The target was V-type ATP synthase subunit F.

Target sequence: MARITVITTSDLAPGFRLTGARVLVADDAARAERLLRQELEEGRPGIIALLEPFYHALPEDLLHRIQTEYEPLVMPLPDGLPGRGQIARRQRLAEMMRRVIGYSLTFRGEEA

Starting minibinder: PSSFARLYEFLLRLPKPEAESAVDLVAPIFPAAGQSPKQERQIEVIRRGVRGPGFGDPEADRAVLEELERIAAEN

Computed backbone of the complex, before any changes:
Amino acid sequence: MARITVITTSDLAPGFRLTGARVLVADDAARAERLLRQELEEGRPGIIALLEPFYHALPEDLLHRIQTEYEPLVMPLPDGLPGRGQIARRQRLAEMMRRVIGYSLTFRGEEA
Amino acid sequence: PSSFARLYEFLLRLPKPEAESAVDLVAPIFPAAGQSPKQERQIEVIRRGVRGPGFGDPEADRAVLEELERIAAEN
């Protein structure tokens, strides 16, 4: 049976545990990456939902790997902002430009 | 493909009962994240596709994937 794993922050983790998902807690991007790499090394079939700020902070080589592989399927878990994950590159670029202009400091501190 | 289209493609690799169980486990995750009505629509499309009589049929599956991409492209 496919396992559903959520990698999220400590403040969001209780809500995800109520859904019955397996929850791994990371309060920063470096820990999220380490947890993701450990899950990928285990290689168990299933779904890993990774909080979107952590997803986009992954190194380029890891991003490419998880975007082309389905074992397990790694998908971004939206943090309340629309238009991310597998959304068209044009839309993603426009969103990044808006965030760079006004959001970059907020990105690092406000979601924890 | 968009994240929800990729999810549907993953579910198509499972036997129908397993795909139904997987979607039931995944569906509450997105509301728990406080997500938009757009994502609720995408989950409903997936749920109907998996539970529908056309799950695994190429034409029906293509229609589901096209609808998911259409919703993902909305501003």

All structures and outcomes here, including any claim about binding, were computed rather than measured.

The first step made L7E/F10L/F30M in the binder. L7 and F10, in helix 1, shared the target's L73, with F10 also covering its A2, G46 and I47; F30, in helix 2, lay against the target's M75, L77 and P78. The predicted effect was strongly negative. No reliable binding pose emerged, plausibly because a charge entered a greasy patch as two aromatic rings left it.

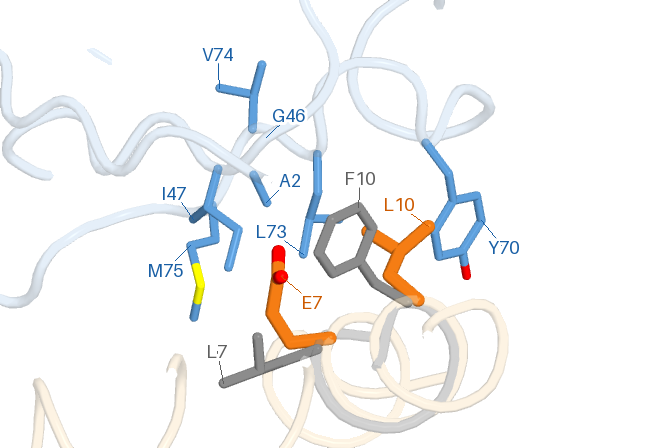
L7E and F10L overlaid on the starting pose near target I47, L73 and M75, with old side chains gray, new ones orange and target residues blue. Throughout, dashed lines are the polar contacts of just the one model drawn; a bond that most other predictions lack is treated as absent in the text.

Next, F10V/A73L replaced the binder's ring over target G46 and I47, along with a helix 4 alanine that made no lasting contact. The calculation heavily disfavored the pair and could not place the binder confidently. Valine was probably too short to cover the patch, though that edit was not tested alone.

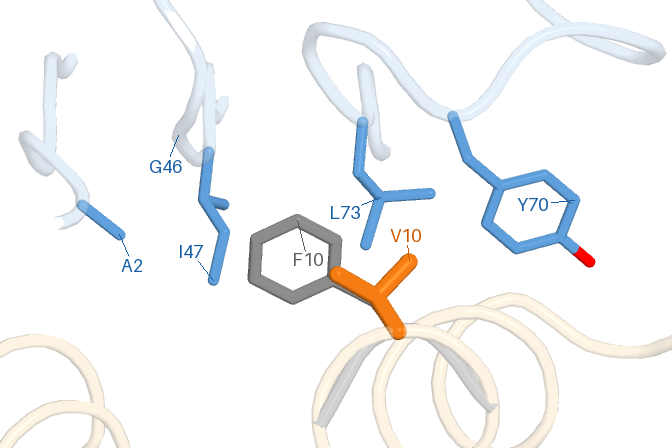
F10V overlaid on the starting pose beside target G46, I47 and L73.

R6E/E74Q changed a loop glutamate without steady target contacts and the helix 1 arginine that hydrogen-bonded to the backbone of target I66, E69 and V74. The predicted effect was negative, and the pose became uncertain. Arginine can donate hydrogen bonds to backbone carbonyls whereas glutamate cannot, which likely mattered.

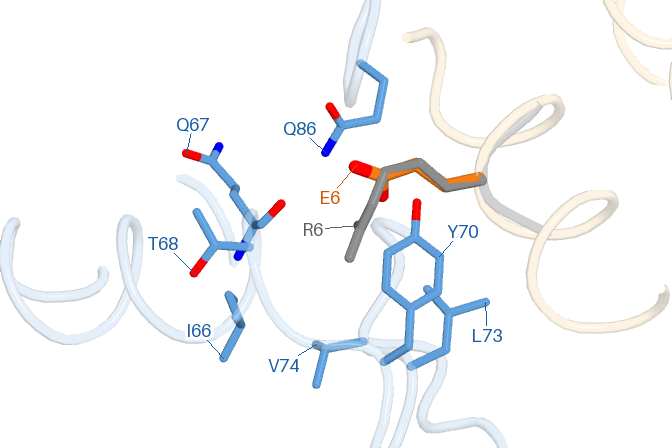
R6E overlaid on the starting pose near target I66, Q67 and V74.

R6M/E9D replaced the same arginine and shortened binder E9, which hydrogen-bonded to target Y70. This was strongly disfavored. No dependable pose remained, suggesting that methionine's long, flexible chain was no substitute for arginine's polar tip, although the shorter acid may have contributed.

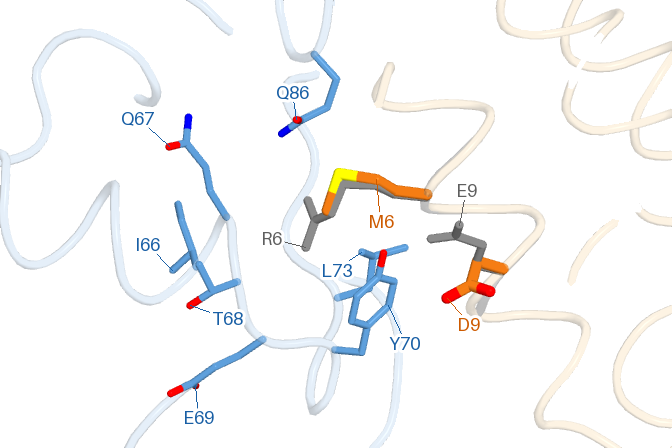
R6M and E9D overlaid on the starting pose near target I66, E69 and Y70.

F10Y/A33M added a hydroxyl to the ring over target G46 and I47 and lengthened a helix 2 alanine that touched target F16. The calculation strongly favored this design, which became the current lead. Binder Y10 hydrogen-bonded to the backbone of target G46. Binder M33 reached the target's L12, F16, L51 and D79, and formed backbone hydrogen bonds with its G80 and L81. Either the polar bonds or the extra buried surface could explain the gain.

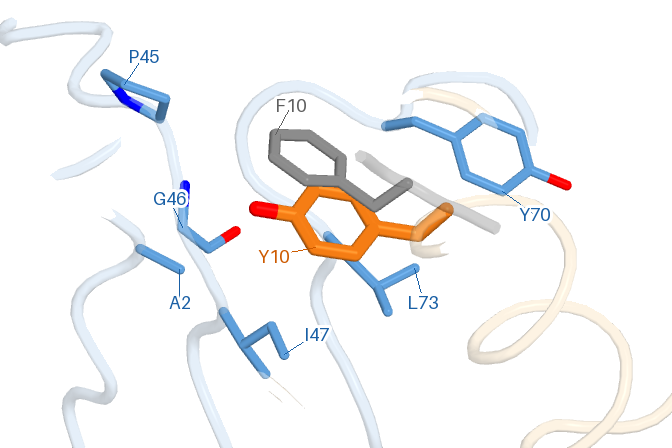
F10Y beside target G46, I47, Y70 and L73.

F30W/A32F enlarged two helix 2 residues: F30, resting on target M75 and L77, and A32, touching target M96. The predicted effect was strongly negative. W30 added target A49 and F32 stayed on M96, but the binder's P28, P31 and M33 lost target T19, Y103 and L51, respectively. The added bulk may have unseated the helix.

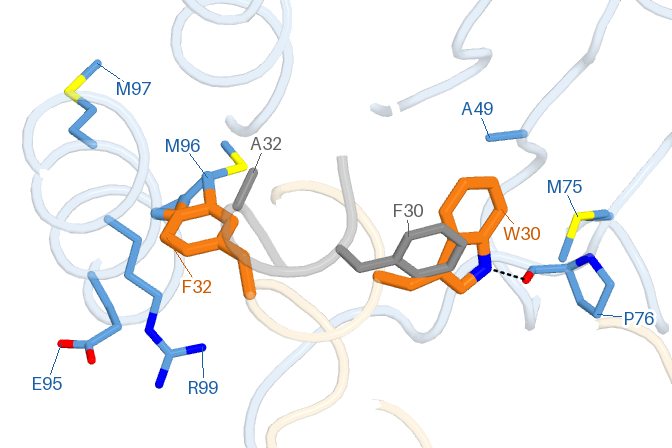
F30W and A32F near target A49, M75 and M96.

In L7V/E18M/L25V, the outgoing binder residues touched target L73 and M75 (L7), M1 (E18) and I4 (L25). The calculation heavily disfavored the set and gave no trustworthy pose. Shortening a leucine on each contacting helix probably loosened the hydrophobic packing, and valine also suits helices less well.

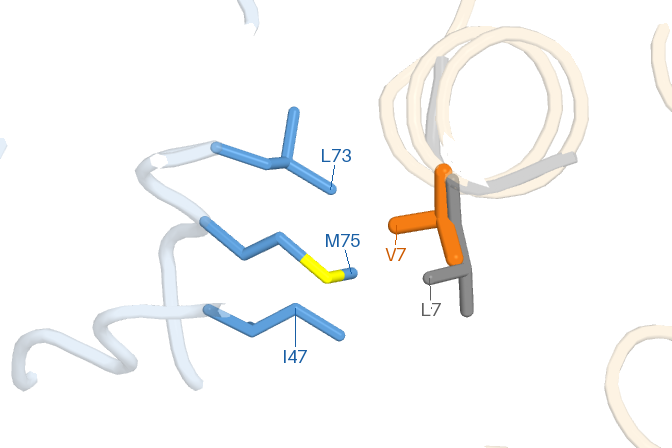
L7V overlaid on the current lead's pose near target I47, L73 and M75.

R13V/A22G/A27K altered binder R13, which leaned on target Y70, and two helix 2 alanines that grazed target A2 and Y103. A large negative effect was predicted, with the binder's placement unresolved. Lost packing on Y70 and helices weakened by valine and glycine were both possible causes.

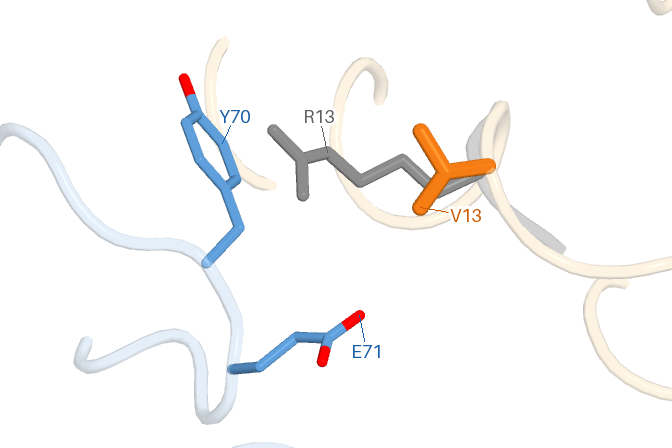
R13V overlaid on the current lead's pose beside target Y70 and E71.

E9L/V26L replaced the binder's hydrogen-bond partner for target Y70 and a helix 2 valine on target I47. It was strongly disfavored. L9 still touched Y70 without the bond, and L26 met target I4 instead. Contacts shifted elsewhere too, with binder R13 leaving Y70 and P28 leaving target T19, so the larger leucine may have disturbed the fit.

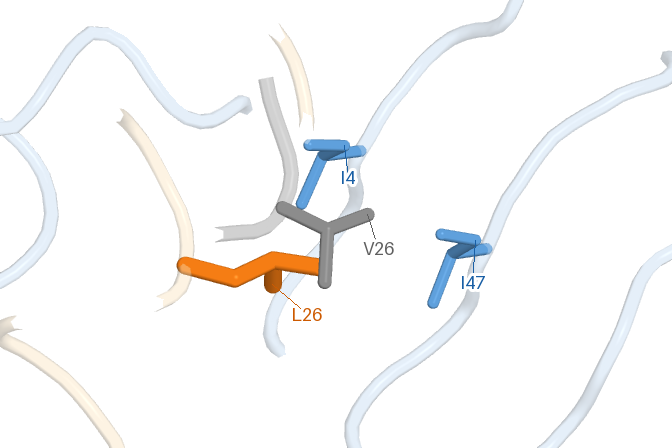
V26L with target I4 and I47.

E9R/E18D reversed the binder's charge beside target Y70 and shortened the glutamate touching target M1. The predicted effect was negative. R9 only brushed Y70 and D18 had no lasting partner, so the likely cost was two weakened contacts with nothing in return.

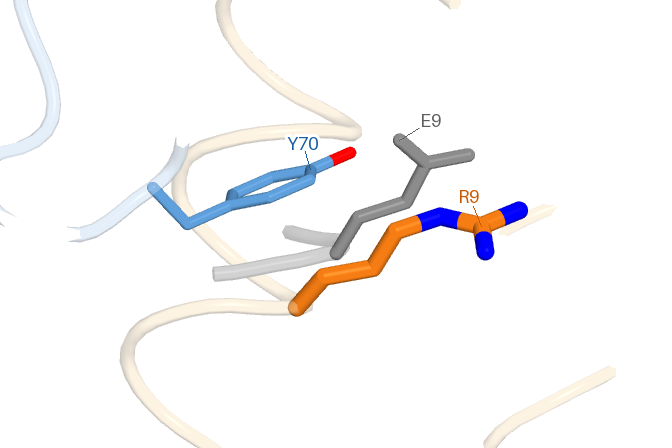
E9R beside target Y70.

Y10F/P31G removed the hydroxyl bonded to target G46 and a helix 2 proline resting on target Y103. The calculation favored the pair, making it the current lead. Binder F10 again covered target A2, G46, I47 and L73, while G31 only skimmed target R99 and Y103. Binder L14, L25 and I29 gained target A2, T19 and A21, respectively. The hydroxyl thus looked dispensable, and removing the rigid proline may have let helix 2 settle differently.

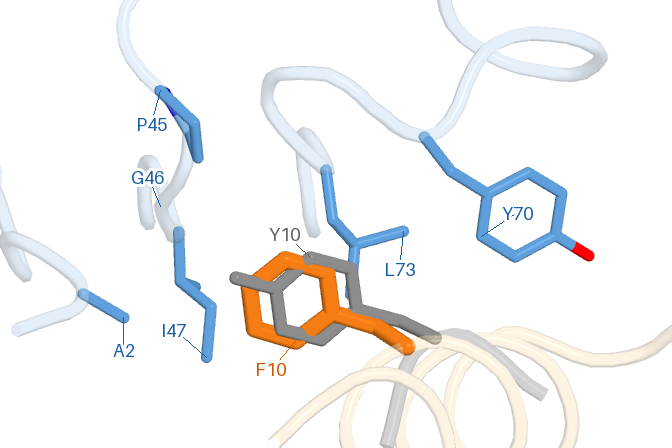
Y10F near target A2, G46, I47 and L73.

P1Y/A32R/R51H changed the binder's first residue, which grazed target Y70, the alanine on target M96, and a helix 3 arginine with no stable target contact. The predicted effect was strongly negative. None of the new residues engaged the target steadily, and binder I29 and M33 lost packing. A charged arginine at 32 was plausibly a poor match for the largely hydrophobic surface nearby.

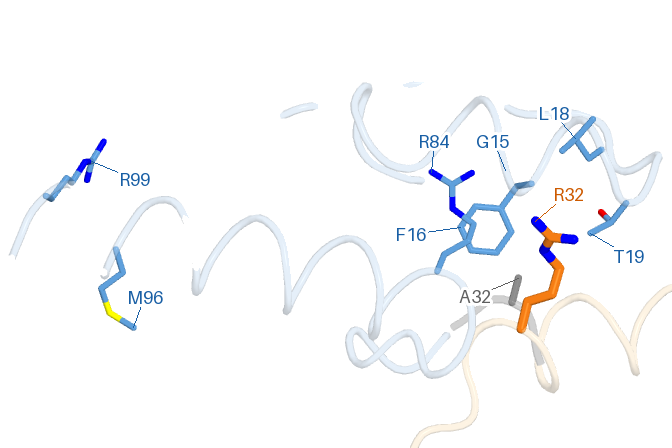
A32R near target F16, M96 and R99.

F30W/A32F/M33A came next. Binder F30 lay on target M75, L77 and P78, A32 touched target M96, and M33 spread across target L12, F16 and the stretch from L77 to L81. The predicted effect was positive, and this became the current lead. W30 added target A49. F32 now sat against target G15, F16 and L93, with a backbone hydrogen bond to target R92, while A33 kept F16, L77 and P78. The same two aromatic edits had been disfavored beside M33, so shrinking that residue may have made room for them. However, Y10F/P31G had also arrived in between and could have helped.

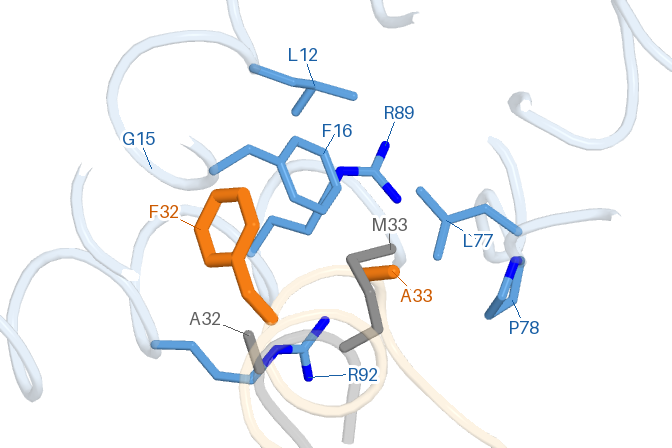
M33A and A32F near target G15, F16, P78 and R92.

E18I/Q39M put hydrophobic side chains at binder positions in helices 2 and 3 that only brushed target M1 and P78. The calculation heavily disfavored it. M39 settled on P78, I18 found no steady partner, and binder L7 and L25 lost target I47 and G20. These modest shifts did not clearly explain so large a drop.

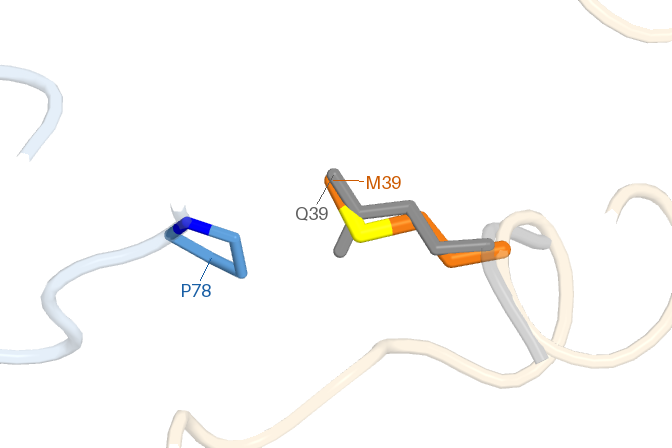
Q39M beside target P78.

E9W/L25H replaced the glutamate bonded to target Y70 and the leucine on target I4 and G20. The predicted effect was roughly neutral, so the current lead stayed. Binder W9 lay against Y70, and H25 touched target M1 and I4. Aromatic packing may have made up for the lost hydrogen bond, or the two edits may have offset each other.

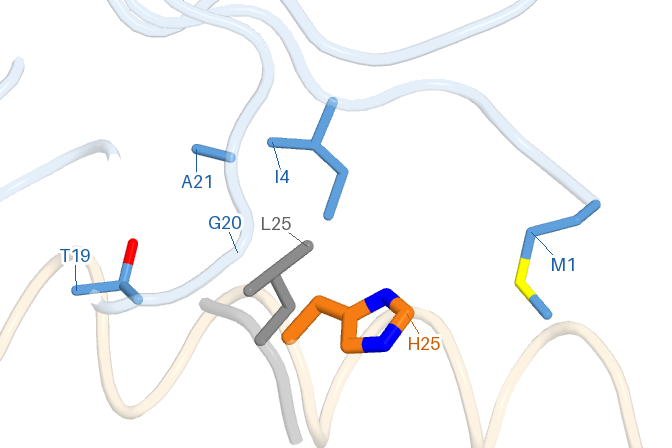
L25H near target M1, I4 and G20.

F10L/F32Q removed two binder rings, one on target A2, G46, I47 and L73, the other on target G15, F16 and L93. This was strongly disfavored. L10 kept only G46 and I47, while Q32 kept G15 and F16 but lost the bond to target R92. Both sites seemed to prefer a broad aromatic face, though their shares of the loss could not be separated.

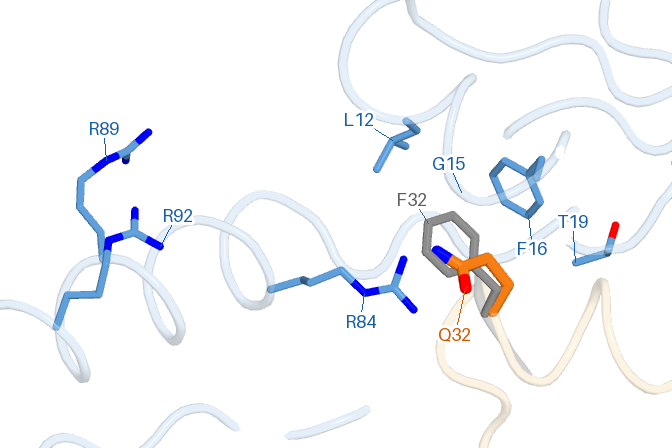
F32Q near target G15, F16 and R92.

R13Q/A33L changed the binder arginine lying on target Y70 and the alanine against target F16, L77 and P78. The calculation gave a strongly negative effect. Q13 lost Y70, L33 reached target L12, F16 and D79, and binder W30 slipped off P78. This fit the idea that a large residue at 33 crowded the neighboring rings, although losing R13 may also have counted.

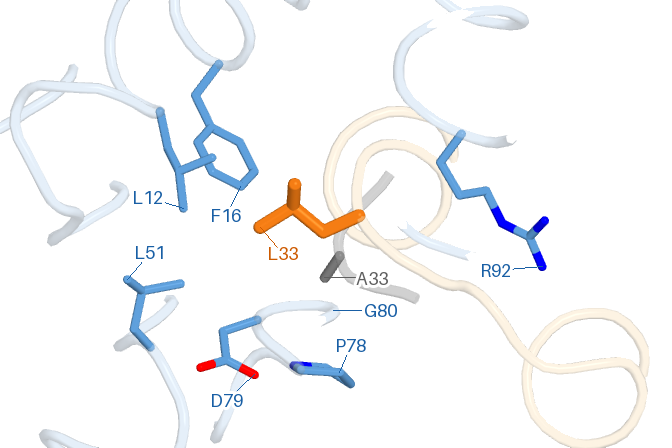
A33L near target L12, F16, P78 and D79.

The best design overall came from the F30W/A32F/M33A step and was strongly favored over the start. With positions 10 and 33 back at their original residues, its net edits were F30W/P31G/A32F.

Final sequence: PSSFARLYEFLLRLPKPEAESAVDLVAPIWGFAGQSPKQERQIEVIRRGVRGPGFGDPEADRAVLEELERIAAEN

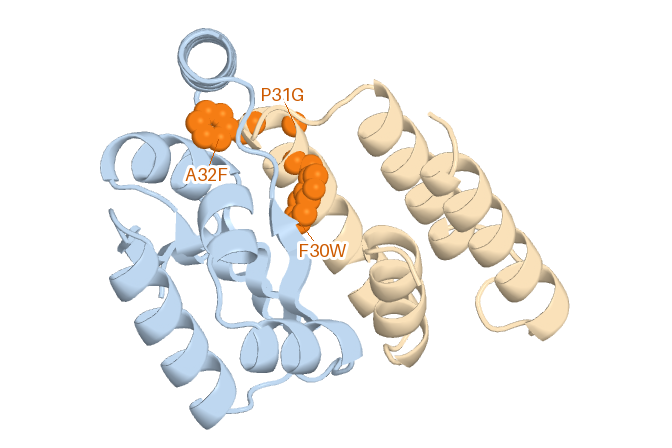
The final complex, with the target pale blue, the binder pale orange and side chains that differ from the start as orange spheres.

The predictions favored a binder presenting a hydrophobic face on two helices, with a polar anchor beside it. On helix 1, that meant R6 bonding to the target backbone at I66, Q67 and E69, and both L7 and an aromatic residue at 10 covering target I47 and L73. Binder E9 and R13 held target Y70, with tryptophan at 9 tolerated in one pairing. On helix 2, binder L25 and I29 supplied aliphatic packing, W30 covered target A49, M75, L77 and P78, and F32 met target G15, F16 and L93. These rings were favored alongside small residues at binder 31 and 33; methionine at 33 appeared in favored designs only without them.

Because every step combined edits, the things to avoid remain inferences: replacing binder R6, shrinking or charging L7, putting an aliphatic residue at 10 or a polar one at 32, and making 30, 32 and 33 all bulkier at once.